Engineer: The target is the FAD assembly factor SdhE from Reinekea, possibly just one domain of it: MLELDVILLPFTEKRYRDLSPEDQRDYHALINCEDQDLFNWFMEKAVCPDPSIRRMVNLVLEHARQG

The starting antibody Fv is: VH: QVQLQESGPGLVKPSETLSLTCTVSGGSVSSSYYVWGWIRQPPGKGLEWIGSINSKRKTKYNPSLKSRVTISVDTSKNQFSLKMNSMTAADTAVYYCARQKLVLETGGGPIIGFYFDYWGQGTLVTVSS VL: QSALTQPPSVSGAPGQRVAISCTGSSANIGGVYGVHWYQQLPRTAPKLLIYGNSNRASGVPDRFSGSQSGTSASLVITGLQPEDEADYFCQSGDSSLGAEVFGTGTKVTVL

The predicted pose of the binder on its target:
């Protein structure tokens, strides 16, 4: 989805390399989820049941709102 | 500030291919924050979205036009382009390029969507023998 | 057959209030997609007025306001000026079409 790319690509470009190795692994798990699940989580229409992925969703949203 | 300018032929013969280019200045087609779109408007009529492209060359097309439309980007020239095959008189319109930006608001009433924040001046394309 | 329907025209005298409706469905305005509004002066390109239902674009006077409720949106112009005579279009994403959709357009006439 073009919407997801506009949310995720800026985070990948500016924040990813400064993440811990654990956070980088969890980010990869996030981006491998289904587009519809990602869309619903970023819109806060659903809460991801996995705490590690949920934390990554919140970091990406924080970045998207800043910029 | 960002400026967009359409260029290409004003006259196209029926059944031939339209080719238009949008030149971007004051910004970059490579930016991951924006999407780049084509919109058309038949004389005296409304606006129709044709399609969009992002910095990773991912495209999205109007389903009614998808079979005959290709949008591309040339990062070295800071341009993006439209090709539309099999032109007919019904395709006579002013063609606009525009930059798209995402709104994302969360909380009690979440909102998402692309809007067109900067537009080119438009170029008239007439399909005639 | 646009997914977003607007009245063909509205009119008002200088200083008056006019409202332009934009009627959609649960696939667009009634869902999570924001509504955006454009002004098109004669023989010019559209210009962004309102994005995300109610946010004014830079340089747009505060006499322009937008709102959304249910499957409909509204653009309101207060203190109508002669220079507001133009065509106005709403726009939203649409999940069922997988497309960006524009409203049918409304001509505002200043009497």
């Amino acid at each position: 989805m073009l919407e997801l790319d506009v949310i995720l690509l800026p985070f990948t470009e500016k924040r990813y390399r400064d993440l811990s190795p654990e956070d980088q692994r969890d980010y990869h798990a996030l981006i491998n989820c289904e587009d519809q699940d990602l869309f619903n989580w970023f819109m806060e229409k659903a809460v991801c049941p996995d705490p590690s992925i949920r934390r990554m969703v919140n970091l990406v949203l924080e970045h998207a709102r800043q910029g | 500030q960002v400026q967009l300018q359409e260029s290409g032929p004003g006259l196209v013969k029926p059944s031939e291919t339209l080719s238009l280019t949008c030149t971007v200045s004051g910004g970059s087609v490579s930016s991951s924050y924006y999407v780049w779109g084509w919109i058309r408007q038949p004389p005296g009529k409304g606006l129709e979205w044709i399609g969009s492209i992002n910095s990773k060359r991912k495209t999205k097309y109007n389903p009614s036009l998808k079979s005959r439309v290709t949008i591309s980007v040339d990062t070295s020239k800071n341009q993006f382009s439209l090709k539309m095959n099999s032109m007919t008189a019904a395709d006579t319109a002013v063609y606009y390029c525009a930059r798209q930006k995402l709104v994302l608001e969360t909380g009690g009433g979440p909102i998402i969507g692309f809007y067109f924040d900067y537009w080119g001046q438009g170029t008239l394309v007439t399909v005639s023998s | 057959q646009s997914a977003l329907t607007q009245p063909p025209s509205v009119s008002g005298a200088p200083g008056q209030r006019v409202a332009i409706s934009c009627t959609g469905s649960s696939a667009n305005i009634g869902g999570v997609y924001g509504v955006h509004w454009y002004q098109q002066l004669p023989r010019t390109a559209p210009k962004l007025l309102i994005y995300g239902n109610s946010n004014r674009a830079s340089g747009v006077p505060d006499r322009f306001s937008g709102s959304q409720s249910g499957t409909s949106a509204s653009l309101v112009i207060t203190g109508l000026q002669p220079e507001d005579e133009a065509d106005y279009f709403c726009q939203s994403g649409d999940s069922s079409l997988g497309a960006e959709v524009f409203g049918t357009g409304t001509k505002v006439t200043v009497l």

How does it sit?

Analyst: All structures and binding changes here are computed, not measured. Numbering is sequential along each chain; H: and L: mark the heavy and light chains, and unprefixed residues are the target's. The heavy loops cover the helical stretch from Leu2 to Glu13, while CDR-H3 and CDR-L1 reach Phe39 and Met43. The start is the current lead.

Engineer: Take glutamine in place of both H:Lys56, which rests on Leu9, and H:Phe114, which lies against Leu2, Glu3 and Val6. How does this mutant rank?

Analyst: Far below the current lead in predicted binding, with no reliable pose. Losing a ring from a largely hydrophobic patch is a plausible cause, though either substitution could contribute.

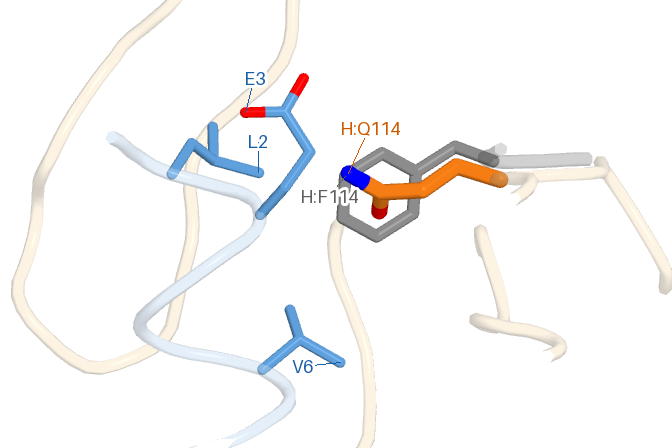
Glutamine in place of H:Phe114 near Leu2, Glu3 and Val6, with old side chains gray, new ones orange and target residues blue. Only one of the repeated predictions is pictured each time, with dashes for its possible hydrogen bonds; a bond that most other predictions lack is treated as absent in the text.

Engineer: Next come alanine in place of H:Asn54, arginine for H:Lys58, tyrosine for H:Gly107 and tryptophan for H:Pro110. The first two touch Leu2 and bond with Asp5; the glycine grazes Glu44 and the proline meets Met43. Is modelled binding tighter?

Analyst: No, predicted binding is essentially unchanged. Alanine loses the Asp5 hydrogen bond, arginine keeps the salt bridge, tyrosine bonds to Arg65 and tryptophan adds Glu44. Gains and losses may cancel.

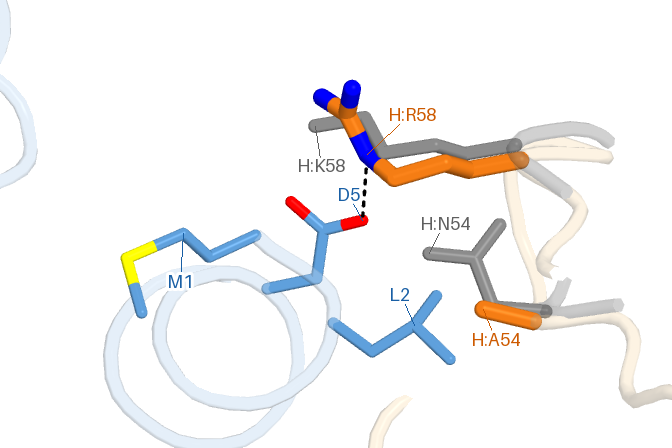
Arginine in place of H:Lys58 and alanine for H:Asn54, beside Met1, Leu2 and Asp5.

Engineer: H:Ser32 touches Leu9 and Pro10 and hydrogen-bonds to Glu13; L:Tyr33 brushes Glu3. Any benefit from glycine and aspartate, respectively?

Analyst: None; it's a predicted liability. Glycine loses the bond, aspartate makes no lasting contact, and CDR-H3 loses some packing on Glu3 and Ile7. The missing hydroxyl and an acid near Glu3 could both hurt.

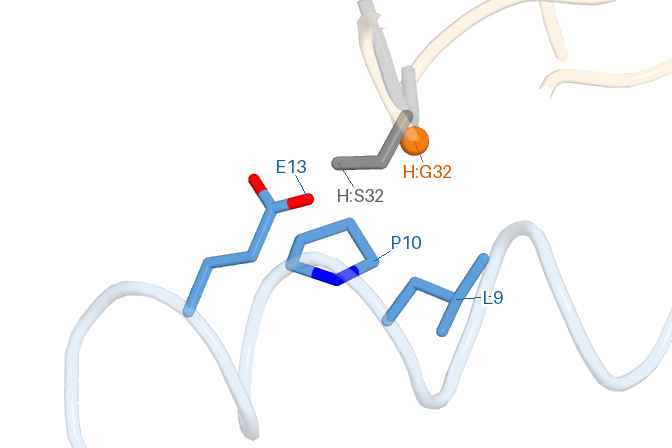
Glycine in place of H:Ser32, beside Leu9, Pro10 and Glu13.

Engineer: Consider alanine in place of H:Gly107, lysine for H:Ile112, tyrosine for H:Phe114 and phenylalanine for L:Tyr33. The isoleucine sits against Glu3, Phe39 and Met43, next to H:Phe114's patch. Where does that rank?

Analyst: Far below the current lead, and the prediction settles on no pose. Burying a charge and a hydroxyl against hydrophobic side chains may be costly.

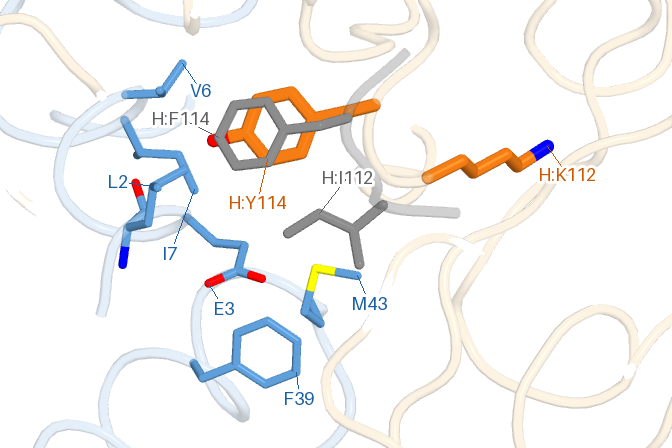
Tyrosine in place of H:Phe114 and lysine for H:Ile112, near Glu3, Val6, Phe39 and Met43.

Engineer: Back at the pair contacting Leu2 and Asp5, is the mutant with glutamine in place of H:Asn54 and tyrosine for H:Lys58 predicted to bind more tightly?

Analyst: No; modelled binding is weaker. Glutamine keeps Leu2 and tyrosine only skims Asp5. Losing both polar links to Asp5 probably outweighs a new bond from H:Tyr33 to His63.

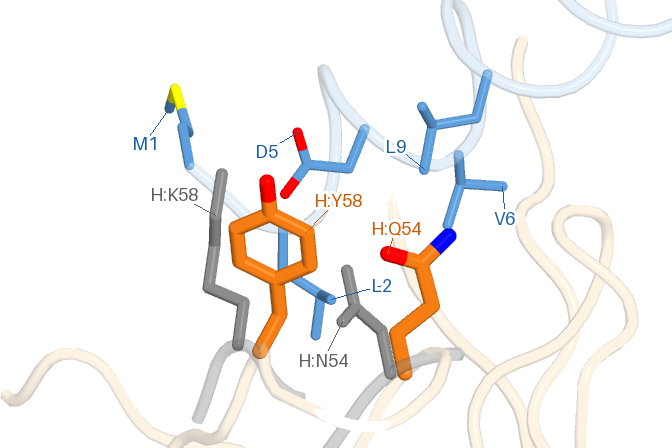
Glutamine in place of H:Asn54 and tyrosine for H:Lys58, near Leu2 and Asp5.

Engineer: H:Tyr33 rests on Pro10, and H:Ile111 grazes Met43. Any benefit from aspartate and valine there, respectively, plus arginine in place of H:Lys58 and tyrosine for H:Phe114?

Analyst: None. It's a large predicted liability, with no dependable pose. The arginine was tolerated earlier, so suspicion falls mainly on the two altered aromatic positions.

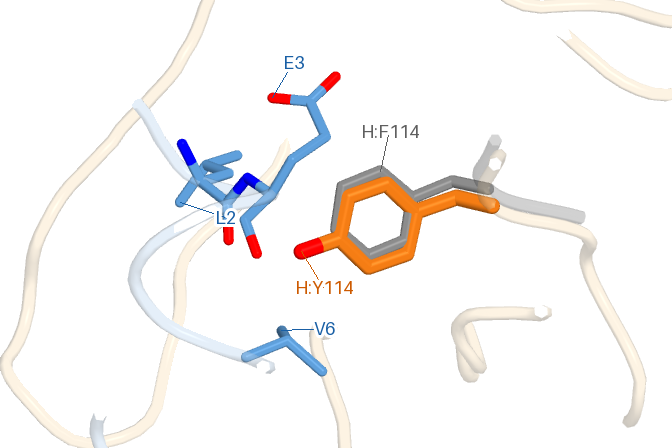
Tyrosine in place of H:Phe114, near Leu2, Glu3 and Val6.

Engineer: Now take lysine in place of H:Arg57, serine for H:Lys60, methionine for H:Ile112 and arginine for L:Gly98. H:Lys60 touches Leu2, H:Ile112 meets Glu3, Phe39 and Met43, and the others have no stable contact. How does it rank?

Analyst: Above the current lead in predicted binding, so all four carry forward. Serine and methionine keep the old partners, the other two remain out of contact, and H:Val35 gains Leu2. Flexible methionine may fit better, but the contacts single out no cause.

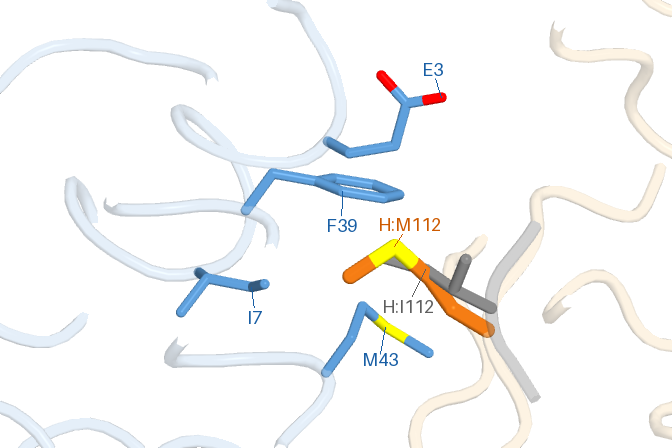
Methionine in place of H:Ile112, among Glu3, Ile7, Phe39 and Met43.

Engineer: Does tryptophan in place of both H:Ser32, the partner of Glu13, and H:Pro110, on Met43, tighten predicted binding?

Analyst: No; computed binding is much weaker. H:Trp32 reaches Lys14 but loses the Glu13 bond, while H:Trp110 bonds to Glu44. The latter appeared in a neutral mutant, so bulk or the lost bond at H:32 is the likelier problem.

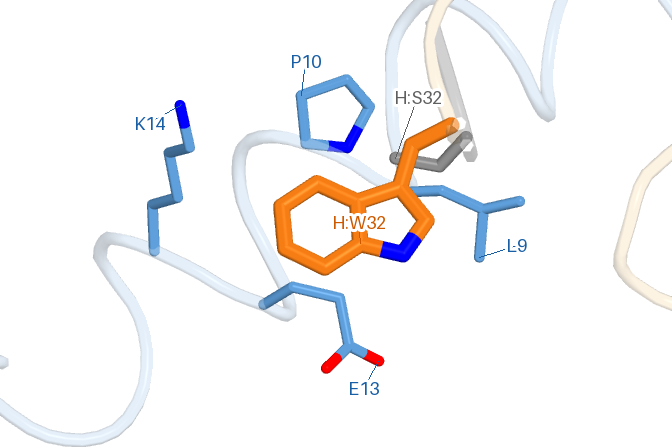
Tryptophan in place of H:Ser32, beside Leu9, Pro10, Glu13 and Lys14.

Engineer: Any benefit from glycine in place of H:Tyr33, on Pro10, with isoleucine for L:Val32, on Phe39 and Lys45?

Analyst: None; the predicted penalty is large. Isoleucine adds Met43, but glycine scarcely reaches Pro10, and H:Ser32 loses it too. Aromatic rings stack well on proline, so removing this one probably matters.

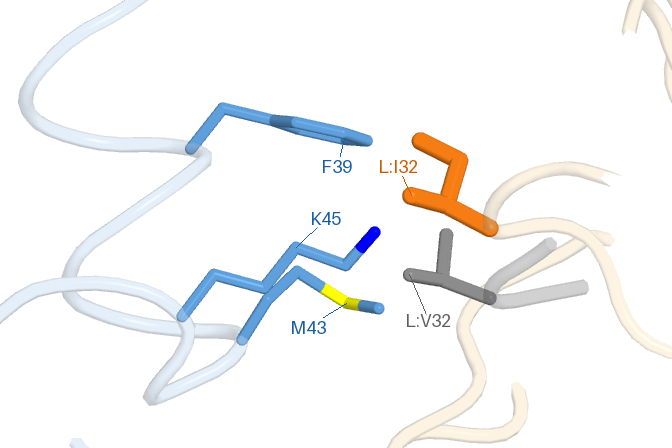
Isoleucine in place of L:Val32, beside Phe39, Met43 and Lys45.

Engineer: How about glutamate in place of H:Tyr33, serine for H:Asn54, tyrosine for H:Ile111 and isoleucine for L:Val32? The originals chiefly meet Pro10, Asp5, Met43 and Phe39, respectively.

Analyst: That ranks far below the current lead in the prediction. Glutamate leaves Pro10 and serine loses the Asp5 bond; the other contacts hardly change. Uncovering Pro10 again looks costly, though the recurring isoleucine isn't cleared.

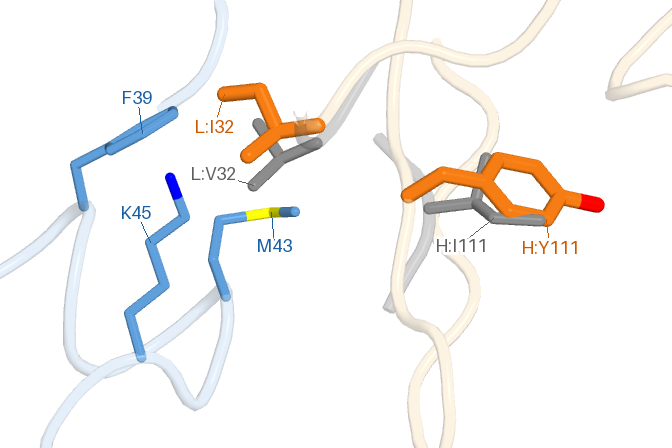
Isoleucine in place of L:Val32 and tyrosine for H:Ile111, near Phe39, Met43 and Lys45.

Engineer: Is computed binding tighter with valine in place of H:Lys56, tryptophan for H:Phe114 and aspartate for L:Tyr33? The lysine covers Leu9, the phenylalanine Leu2, Glu3 and Val6, and the tyrosine brushes Glu3 and Phe39.

Analyst: No; it's predicted to be much weaker, without a trustworthy pose. Tryptophan may overfill its space, and aspartate may repel Glu3.

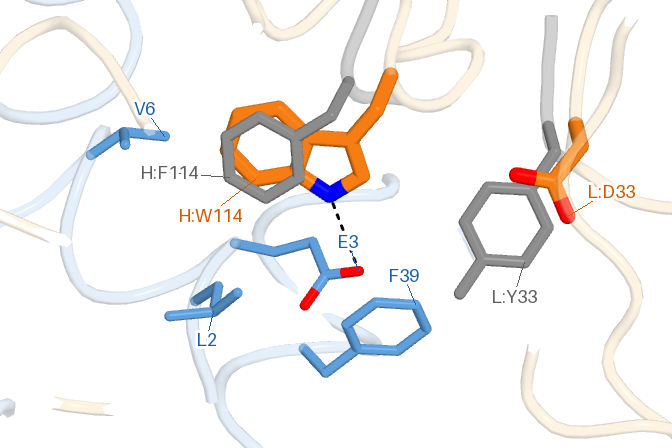
Tryptophan in place of H:Phe114 and aspartate for L:Tyr33, near Leu2, Glu3, Val6 and Phe39.

Engineer: Any benefit from alanine in place of H:Ser52, leucine for H:Lys58 and threonine for L:Val32? The serine grazes Leu2, the lysine pairs with Asp5, and the valine touches Phe39 and Lys45.

Analyst: No benefit and no harm is predicted. Alanine still grazes Leu2, threonine trades Lys45 for Met43, and leucine lies against Met1 and Leu2. The salt bridge seems replaceable, perhaps because packing compensates and H:Asn54 remains.

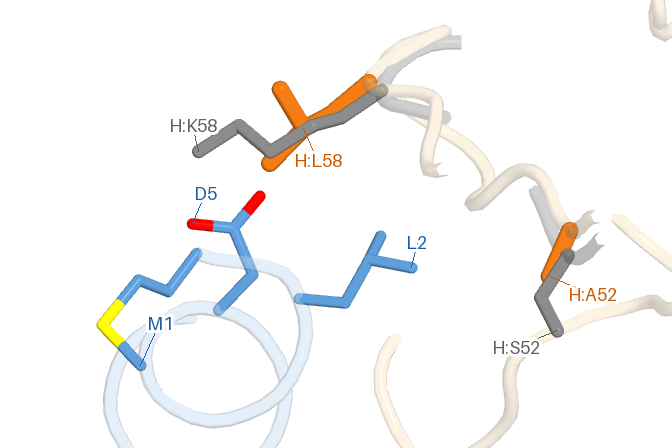
Leucine in place of H:Lys58 and alanine for H:Ser52, near Met1, Leu2 and Asp5.

Engineer: Take serine in place of H:Gly113, proline for L:Gly31 and arginine for L:Tyr33. Neither glycine holds a contact, and the tyrosine skims Glu3 and Phe39. Where does this rank?

Analyst: Above the current lead in modelled binding, and all three are kept. Arginine forms a salt bridge with Glu3, proline brushes Met43 and serine stays clear. H:Glu105 also pairs with Arg65. The positive charge plausibly helps, especially with L:Glu100 near Glu3, though replacing glycines may also steady the loops.

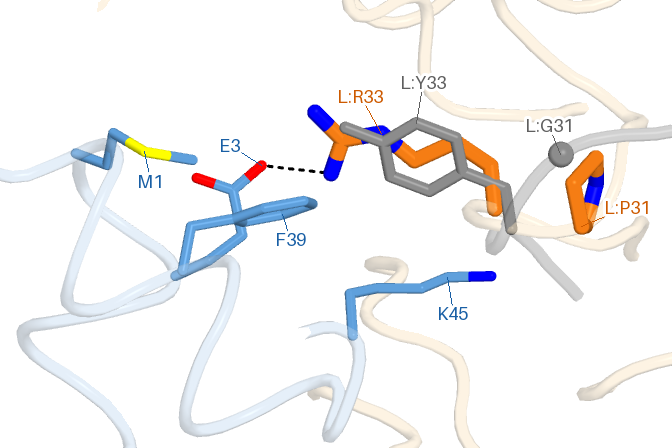
Arginine in place of L:Tyr33 and proline for L:Gly31, near Met1, Glu3, Phe39 and Lys45.

Engineer: Is it predicted to bind more tightly with tryptophan in place of H:Val35, arginine for H:Asn54, valine for H:Leu104 and serine for H:Ile111? The first two touch Leu2, the asparagine also Asp5, the leucine Ile7 and Ala64, and the isoleucine just reaches Met43.

Analyst: No; expected binding is far weaker, and no convincing pose emerges. Two bulky side chains may crowd Leu2.

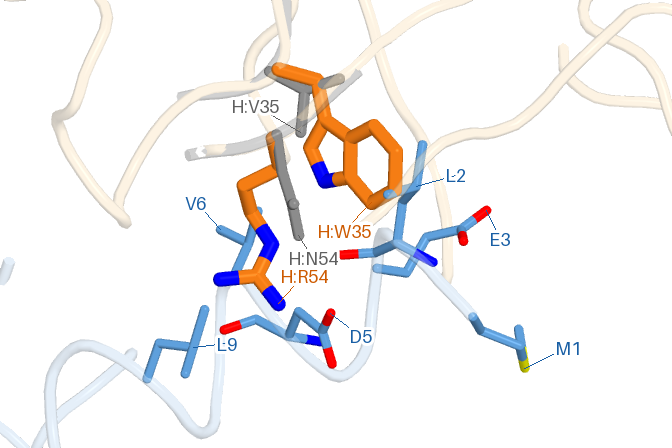
Tryptophan in place of H:Val35 and arginine for H:Asn54, laid onto the earlier design's pose near Leu2 and Asp5.

Engineer: Any benefit from tyrosine in place of H:Ile111, at the edge of Met43, with alanine for L:Gly34, which has no regular partner?

Analyst: Yes, a predicted benefit, and both stay. Neither adds a contact itself, but H:Leu104 shifts from Ile7 and Ala64 to Met43, and H:Thr106 gains Met43 and a bond to Glu44. The effect may be indirect, through loop shape. This tyrosine also appeared in a much poorer mutant, so its own contribution is uncertain.

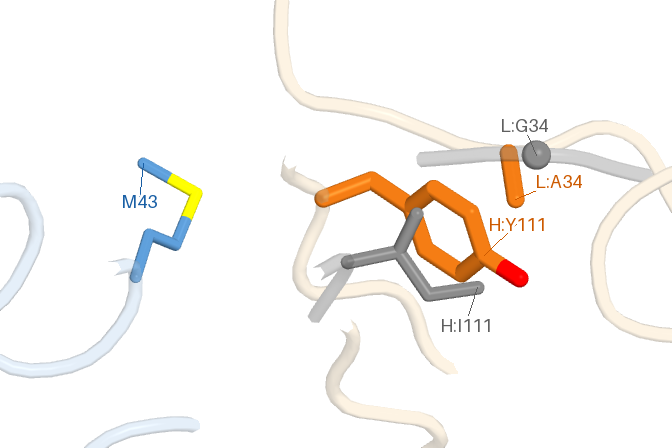
Tyrosine in place of H:Ile111 and alanine for L:Gly34, with Met43.

Engineer: Which design is best overall?

Analyst: That last mutant, with a confidently modelled interface and far better predicted binding than the start: VH: QVQLQESGPGLVKPSETLSLTCTVSGGSVSSSYYVWGWIRQPPGKGLEWIGSINSKKKTSYNPSLKSRVTISVDTSKNQFSLKMNSMTAADTAVYYCARQKLVLETGGGPYMSFYFDYWGQGTLVTVSS VL: QSALTQPPSVSGAPGQRVAISCTGSSANIGPVRAVHWYQQLPRTAPKLLIYGNSNRASGVPDRFSGSQSGTSASLVITGLQPEDEADYFCQSGDSSLRAEVFGTGTKVTVL

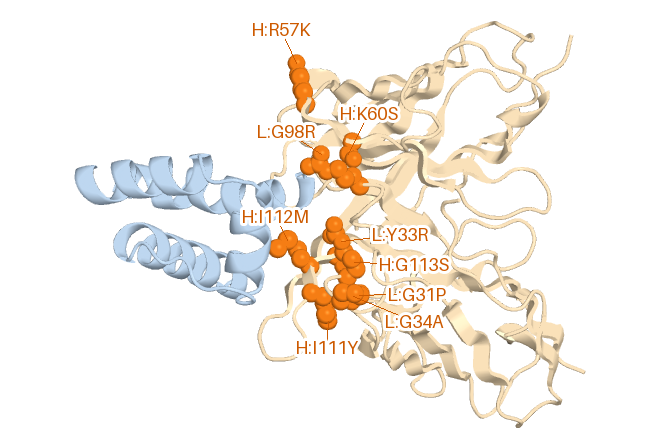
The final complex, with the target pale blue, the binder pale orange and side chains differing from the start as orange spheres.

Engineer: What does this target want from a binder?

Analyst: The predictions favor hydrophobic cover edged with polar partners, though no substitution was tested alone. That means phenylalanine at H:114 over Leu2 and Val6, tyrosine at H:33 on Pro10, and methionine or isoleucine at H:112 against Phe39 and Met43. Around them, they favor a small hydrogen-bonding residue at H:32 for Glu13, arginine at L:33 for Glu3, threonine at H:106 for Glu44 and Arg65, and at least one partner for Asp5 at H:54 or H:58. They argue against replacing either heavy-chain ring, burying charge at H:112, putting an acid near Glu3, or adding bulk at H:32 or H:35.